The target was Lupus La protein, an RNA-binding protein known as an autoantigen, and the sequence used may cover just one domain. The site took in a charged helix near the C-terminus, the tail beyond it, and a nearby strand and helix. The construct also carried an N-terminal histidine tag.

Target sequence: MRGSHHHHHHGSLEEKIGCLLKFSGDLDDQTCREDLHILFSNHGEIKWIDFVRGAKEGIILFKEKAKEALGKAKDANNGNLQLRNKEVTWEVLEGEVEKEALKKIIEDQQESLNKWKSKGR

Starting antibody Fv: VH: QVQLVQSGAEVKKPGASVKVSCRASGYTFTDYDISWVRQAPGQGLEWMGWISPNSGNSDYSQKLQGRVTMTTDTSTNTVYMELRTLQSDDTAVYYCAREFFPLEGYFDLFYTDVWGQGTTVTVSS VL: DVVMTQSPLSLPVTLGQPASISCRSSQSLQSELGRNYLNWFQQGPGQSPRRLIYKALYQLSGVPDRFSGSGSGTDFTLKISRVEAEDVGVYYCMQDWAKHDTFGGGTKVEIK

Predicted complex (target, then binder):
């Protein structure tokens, strides 16, 4: 067991409301998570990206509000934000869809932390 | 910038001990564990163990249990790895590495992997 | 300890062509949530290792887009879509599922 007061989580659900951006499209098969880091450079700090090469959709978790990061990125690209010259649909997640996506992210992070602690860290 | 800087090369005789230091900077030292990995000449990577600056806990590979001790000094942000009863097959480059996942982090971004530059330890008769 | 077996041991590749490296574990690395605790590392000549992929699938930031991971359970693959000169070096898989981490034996990628 770690010696801290434990297992408190950073980034409760409430802190992450409005911070999820879904992207989708007929994405190039070579599209990768680094493409997203580059695209949003100087527009918003990315905390995590749920995307793997070959997928046609993914989710970005920003440190701050996704709407602001998306707006800045679009402004820098004349209103059209593409990945590897492919059109992309961008959606700031809201409501129940947002809550479900956040729960999955939290479960994944909690599993990783629990595995870490099980090793005696 | 986040760095791990290791002590310089060592030449030892069989039966001696070596103590390699790994000084961390650019981040909160107690937020991450440090692991040690070694690599004999022309060979692959071998995990040695880890130490937590936060808890003081450590664990070592079965192969090295009883011969290795890892310690920390939080006043200097430094981890030490001591390997005792050296033999010629302990000749290797020894690396410290900051564990990828922070102890208290949850939605933190995993941008970079952090390794020391390596410390060559030569054990020869 | 979990045994990690890589193949091939040596992989000569023509520049611009794809490369594929296999890693097999002696036990499943997959959690109940479906995450696989498998990592890929790259070590260039004379350099410290660096992590390329974690949880079998996810690139670290700064890792070139030509690297991708796939697989689950006990069988995993690292692919380089178009090998560049800077990609020469040794590649290692590593599991962080069990109490003690273990590396595969390595795969040396070289330009033929």

All structures and outcomes were computed rather than measured, with each effect judged by comparing predicted interfaces. Numbering is sequential along each chain. Antibody residues are marked heavy or light, and all others belong to the target. Every trial combined several replacements, so the reasons offered are inferences.

## Trial 1: CDR-H3 and light 35

Heavy Y106P + F107Y + D108E and light R35F were applied to the starting design. Heavy Tyr106 had rested on Ile106 and Gln109, and heavy Phe107 on Lys16 and Leu61. Salt bridges had joined heavy Asp108 to Lys47 and light Arg35 to target Asp108.

Predicted binding was reduced, and the start remained the running best. Both bridges disappeared, and heavy Glu108 sat near the like-charged Glu45. New packing, including heavy Tyr107 on Trp48, apparently did not offset the poorer charge pairing.

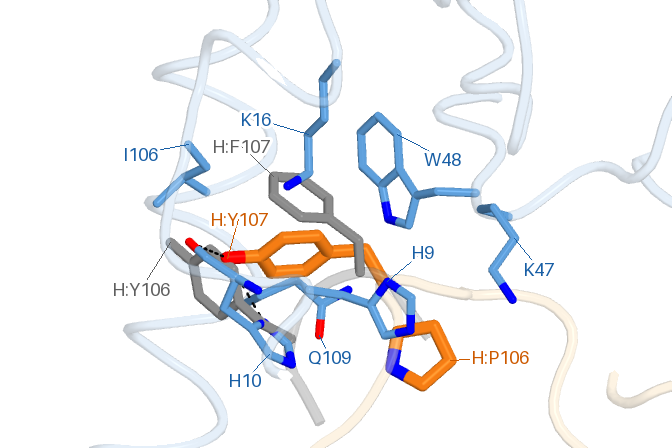
Heavy F107Y + Y106P near Lys16, Lys47, Trp48 and Gln109, with old side chains gray, new ones orange and target residues blue. These views use one predicted model apiece and draw its polar contacts as dashes; the text counts only contacts that most of the models share.

## Trial 2: Heavy 101 and 103, light 35

Before heavy F101P + L103G and light R35N, heavy Phe101 lay against Trp116, heavy Leu103 grazed Arg2, and light Arg35 paired with target Asp108.

The result was a predicted gain, and this design became the running best. The pose shifted, and neither new heavy residue held a steady contact. Light Asn35 hydrogen-bonded to both Asp108 and Glu111 of the target, suggesting that a short amide suited this acidic helix face.

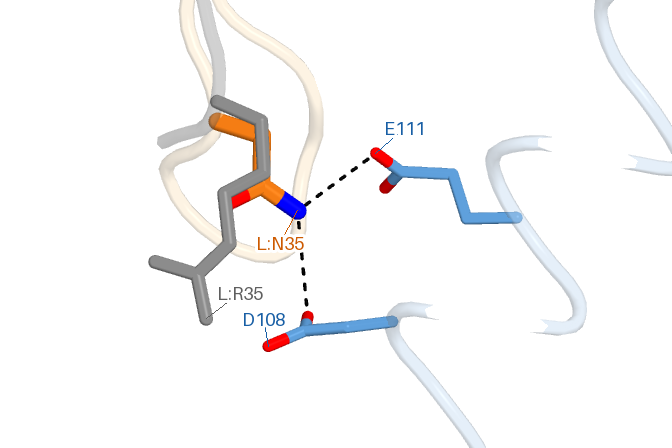
Light R35N beside target Asp108 and Glu111.

## Trial 3: Three aromatic residues

Heavy W50Y was combined with light Y54F + Y58S. Heavy Trp50 had covered Gly120 and Arg121, light Tyr54 had brushed Arg33, and light Tyr58 had lain against Arg33 and Val52.

A large predicted loss ruled the set out. Heavy Tyr50 still met Arg121 and bonded to the Lys119 backbone, but light Ser58 scarcely reached Arg33, and light Leu57 lost Val52. Removing aromatic surface at two separate patches probably did the damage.

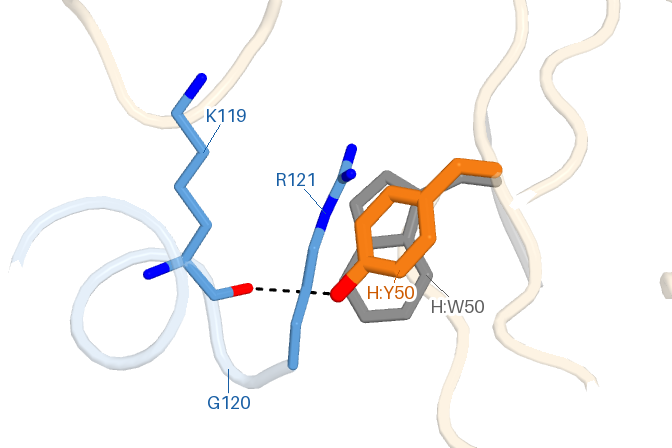
Heavy W50Y with Lys119, Gly120 and Arg121.

## Trial 4: Heavy 32 and 105, light 33

In heavy Y32F + G105Y and light L33T, the main existing contact was light Leu33 against Glu107 and Glu111. Heavy Gly105 had skimmed Lys47 and Gln109, while heavy Tyr32 had no steady partner.

Predicted binding was reduced, so the running best stood. Light Thr33 added hydrogen bonds to target Asp108 and Glu111, neither new ring found a lasting contact, and heavy Glu99 lost its packing against Arg121. These contacts did not clearly explain the loss.

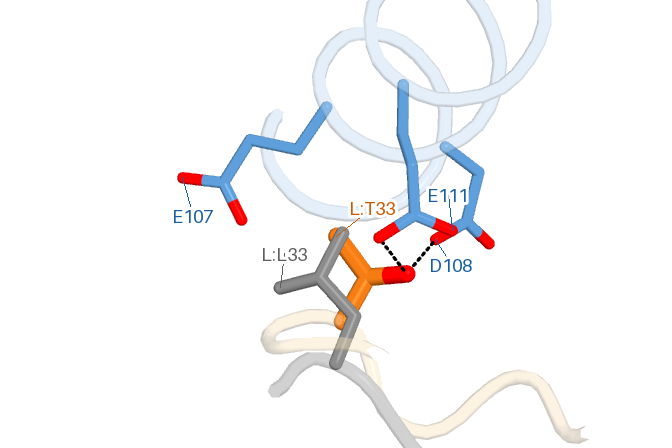
Light L33T next to target Glu107, Asp108 and Glu111.

## Trial 5: Around the target's tail

Heavy W50F + N57R + E99L altered three neighbors of the tail. Heavy Trp50 had covered Gly120 and Arg121, heavy Asn57 had bonded to the Gly120 backbone, and heavy Glu99 had touched Trp116 and formed a salt bridge with Arg121.

The set was dropped after a predicted loss. In a shifted pose, heavy Phe50 kept its packing, but the hydrogen bond and bridge were gone. Light Asp101 paired with Arg121 instead, apparently without making up for them.

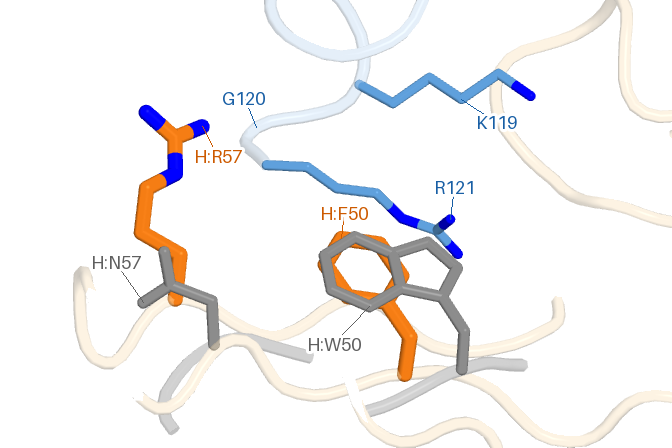
Heavy W50F + N57R around Lys119, Gly120 and Arg121.

## Trial 6: Four loops

Heavy Y32T + E104Q accompanied light N35A + Y58D. Heavy Tyr32 had lacked a steady contact, and heavy Glu104 had grazed His10, Lys47 and Gln109. Light Asn35 had bonded to target Asp108 and Glu111, and light Tyr58 had leaned on Arg33 and Val52.

This gave a predicted loss and was not kept. The pose moved, and light Asp58 gained a salt bridge with Arg33 but left Val52. Light Ala35 could not make the amide's hydrogen bonds, which likely added to the cost.

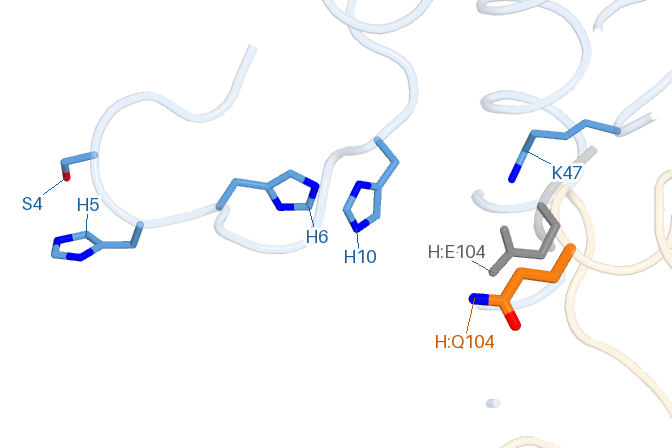
Heavy E104Q near His5, His6, His10 and Lys47.

## Trial 7: Around Lys115 and Trp116

Next came heavy D33Q + P102F + F107Y and light W97Q. Heavy Asp33 had touched Trp116 and paired with Arg121, heavy Pro102 had sat on Ser112 and Trp116, and heavy Phe107 had brushed Trp48. Light Trp97 had held Lys115 by packing and a backbone bond.

Predicted binding was greatly reduced, leaving the running best in place. Heavy Gln33 lacked the salt bridge, heavy Phe102 lost Ser112, and light Gln97 traded packing for another hydrogen bond. A looser hold on the helix and tail probably outweighed heavy Tyr107's new contacts with Ile46 and Lys47.

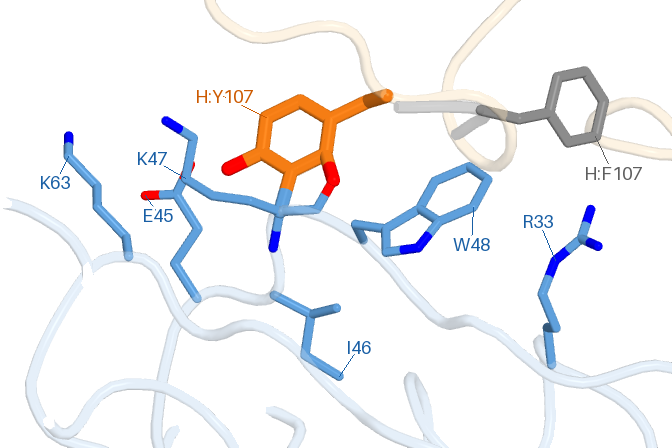
Heavy F107Y beside Ile46, Lys47 and Trp48.

## Trial 8: Heavy 102, light 31 and 54

Heavy P102W and light S31D + Y54F replaced, respectively, the proline on Ser112 and Trp116, a serine hydrogen-bonded to Glu111, and a tyrosine just reaching Arg33.

A predicted loss followed, and nothing was carried forward. Heavy Trp102 kept both partners and light Phe54 met Trp48. However, light Asp31 put a negative charge beside Glu111, which also lost its bonds to light Asn35 and light Tyr37. Repulsion plausibly disrupted that network.

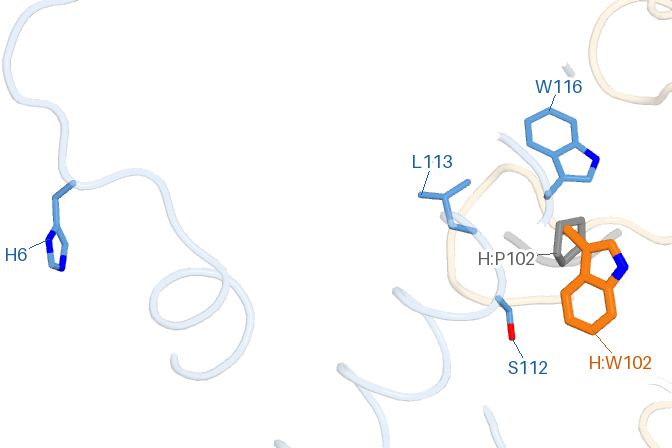
Heavy P102W with Ser112, Leu113 and Trp116.

## Trial 9: Heavy 99 and 106, light 33

The replacements were heavy E99L + Y106K and light L33S. Heavy Glu99 had contacted Trp116 and paired with Arg121, heavy Tyr106 had skimmed Trp48, and light Leu33 had rested on Glu107 and Glu111.

The predicted loss was large, and the variant was discarded. Its pose was too uncertain for contacts to be read, although removing an acidic partner of Arg121 may have contributed.

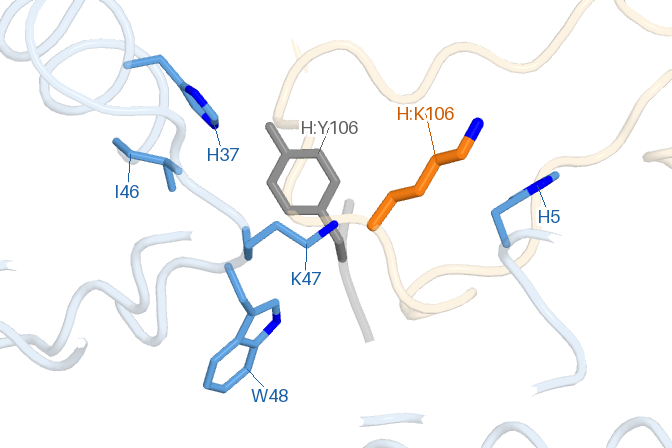
Heavy Y106K, laid onto the earlier design's pose, near His37, Lys47 and Trp48.

## Trial 10: Heavy 105 and CDR-L2

Heavy G105A came with light L57M + Y58H. Heavy Gly105 had lightly touched Lys47 and Gln109. Both light residues had packed against Val52, and the tyrosine against Arg33 too.

With predicted binding reduced, the running best stayed. Heavy Ala105 grazed Trp48 and light Met57 kept Val52, but light His58 only brushed Asp50 and Val52. The smaller ring probably covered this patch less well.

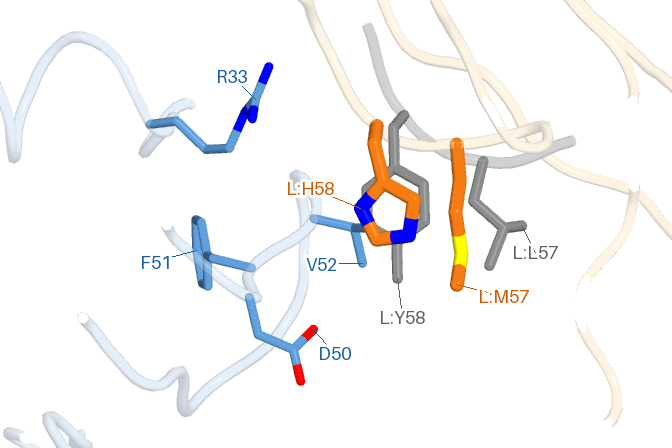
Light Y58H + L57M facing Arg33, Asp50 and Val52.

## Trial 11: Heavy 31, light 31 and 58

Ahead of heavy D31Y and light S31V + Y58I, heavy Asp31 grazed Ser4 and His6, light Ser31 bonded to Glu111, and light Tyr58 covered Arg33 and Val52.

Predicted binding was sharply reduced, and the set was rejected. Heavy Tyr31 engaged Arg2, but light Val31 could only pack against Glu111, and light Ile58 hardly reached its partners. The missing hydroxyl and aromatic ring were the likely causes.

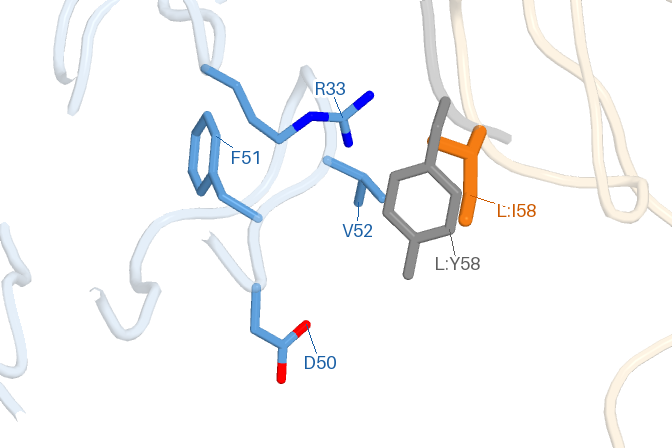
Light Y58I near Arg33, Asp50 and Val52.

## Trial 12: Heavy 110 and CDR-L1

Heavy F110H joined light S31K + L33K. Heavy Phe110 had lain on His37, light Ser31 had bonded to Glu111, and light Leu33 had contacted Glu107 and Glu111.

The outcome was a predicted loss, so none was kept. Light Lys33 formed a salt bridge with Glu107, but light Lys31 lacked the serine's bond, heavy His110 had no steady contact, and light Trp97 left Lys115. Complementary charge seemingly could not repay those losses.

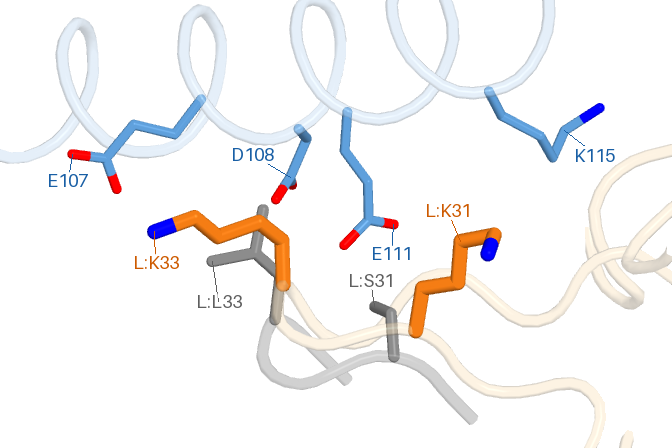
Light L33K + S31K alongside Glu107, Glu111 and Lys115.

## Trial 13: Heavy 33 and two prolines

Heavy D33S + P101V + P102E replaced an aspartate that met Trp116 and Arg121, a proline without steady contacts, and the proline on Ser112 and Trp116.

Predicted binding was reduced, and the running best held. Heavy Val101 reached Trp116, but heavy Ser33 had no bridge to Arg121, and heavy Glu102 lay against Trp48 instead of the helix. Light Lys55 and light Trp97 also lost hydrogen bonds to the helix, suggesting a poorer fit along it.

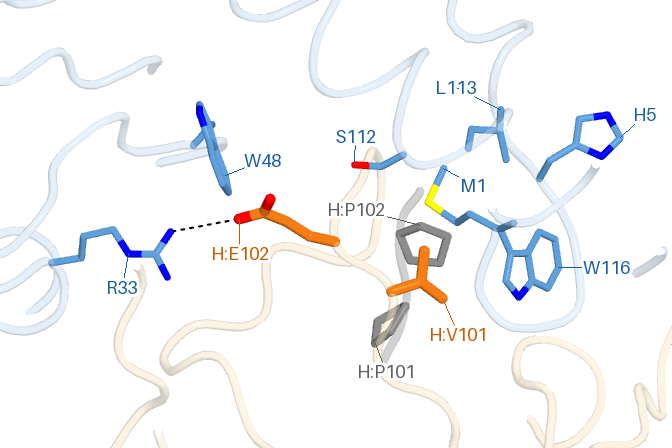
Heavy P102E + P101V with Trp48, Ser112 and Trp116.

## Trial 14: Heavy 100 and 104, light 59

Heavy F100S + E104D was paired with light Q59A. Heavy Phe100 had brushed Trp116, heavy Glu104 had grazed His10, Lys47 and Gln109, and light Gln59 had made a backbone bond with Arg33.

Predicted binding improved, making this the running best. Heavy Asp104 packed against His10 and formed salt bridges with Lys16 and Lys47, while the other two positions kept their contacts. Heavy Tyr106 gained a hydrogen bond to Glu45, and light Tyr58 one to Asp50. The shorter acid may have placed its charge better.

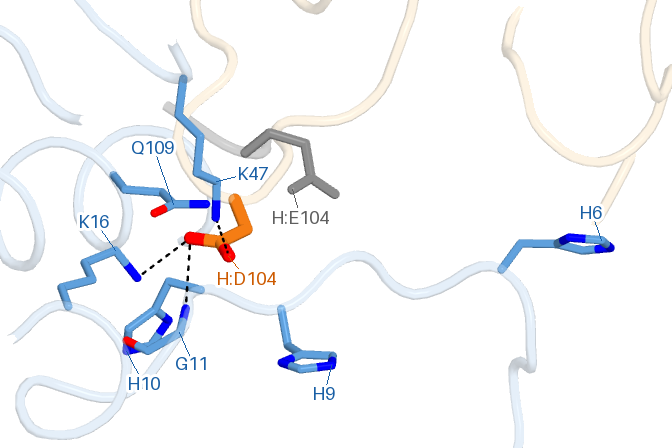
Heavy E104D among His10, Lys16 and Lys47.

## Trial 15: Near the tag and Val52

Heavy T30D + N54D + G103L came with light L57G. Heavy Thr30 had skimmed His6, heavy Asn54 had packed against it, and heavy Gly103 had grazed His8 and Gln109. Light Leu57 had rested on Val52.

A predicted gain carried all four into the running best. The restored heavy Leu103 lay on His6, and both new aspartates just reached Arg2. Light Ala59 and light Val63 gained contacts with Arg53, perhaps because light Gly57 made room. His6 and Arg2 belong to the tag, so any benefit there may not extend to untagged La.

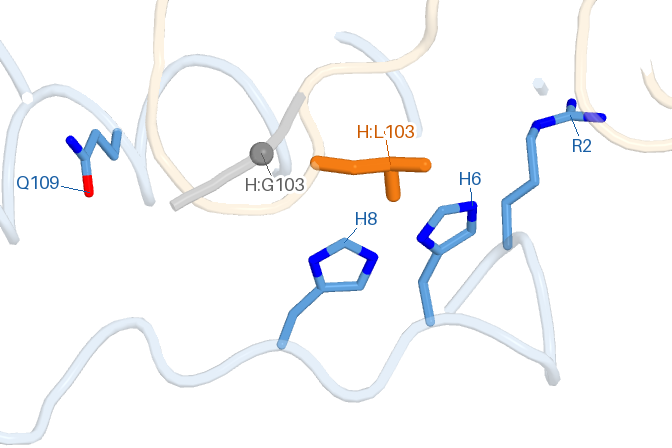
Heavy G103L near Arg2, His6, His8 and Gln109.

## Trial 16: Heavy 110, light 31, 37 and 57

Heavy F110W was tried with light S31I + Y37I + G57N. Light Ser31 and light Tyr37 had both bonded to Glu111, with the ring also lying on Glu111 and Lys115. Light Gly57 had skimmed Val52 and Arg53, and heavy Phe110 had no steady partner.

The variant was set aside after a large predicted loss. Light Ile31 merely packed against Glu111, and light Ile37 held no steady contact. Light Asn57 reached Val52, but losing two hydrogen-bond donors to Glu111 probably mattered more.

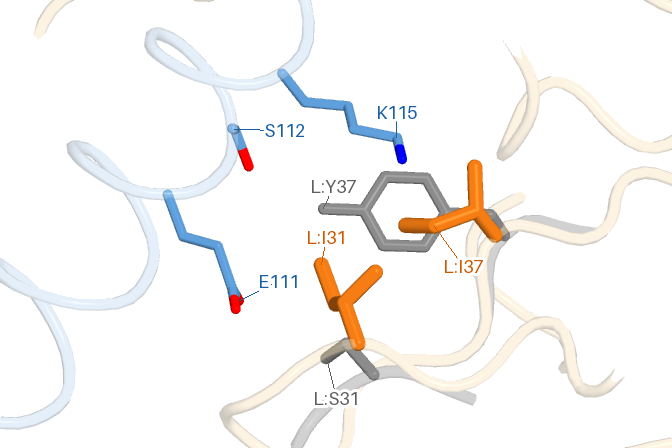
Light Y37I + S31I beside Glu111, Ser112 and Lys115.

## The resulting design

The overall best came from trial 15: VH: QVQLVQSGAEVKKPGASVKVSCRASGYTFDDYDISWVRQAPGQGLEWMGWISPDSGNSDYSQKLQGRVTMTTDTSTNTVYMELRTLQSDDTAVYYCARESPPLDGYFDLFYTDVWGQGTTVTVSS VL: DVVMTQSPLSLPVTLGQPASISCRSSQSLQSELGNNYLNWFQQGPGQSPRRLIYKAGYALSGVPDRFSGSGSGTDFTLKISRVEAEDVGVYYCMQDWAKHDTFGGGTKVEIK

It carried heavy T30D + N54D + F100S + F101P + E104D and light R35N + L57G + Q59A, with heavy 103 back at leucine. Predicted binding was greatly improved over the start, and the interface was modelled with confidence. In that model heavy Asp104 lay against His8 without its earlier lysine bridges, leaving those uncertain.

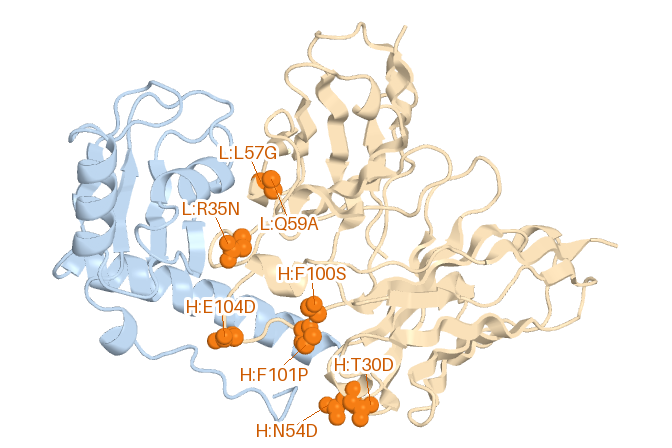
The whole final complex, with the target pale blue, the binder pale orange and side chains that differ from the start as orange spheres.

## What the predictions favored

On the target's acidic helix face, the predictions favored neutral hydrogen-bond donors around Glu111: light Ser31, Asn35 and Tyr37, with light Leu33 packing alongside. Further along, they favored light Trp97 on Lys115 and the compact heavy Pro102 on Ser112 and Trp116. The basic end of the target suited acids, with heavy Asp33 and Glu99 pairing with target Arg121 and light Asp101 with Lys119, while heavy Trp50 covered the tail.

At the second patch, they favored light Tyr58, whose ring spanned Arg33, Trp48 and Val52 while it hydrogen-bonded to Asp50. Small residues at light 57 and 59 and a short acid at heavy 104 accompanied predicted gains, though none was tested alone.

The changes to avoid, by these predictions, were removing the donors around Glu111 or placing an acid among them, neutralizing Arg121's partners, and replacing light Tyr58 or heavy Pro102. New salt bridges did not rescue designs that gave up these contacts, and contacts with the tag offered no guide to La itself.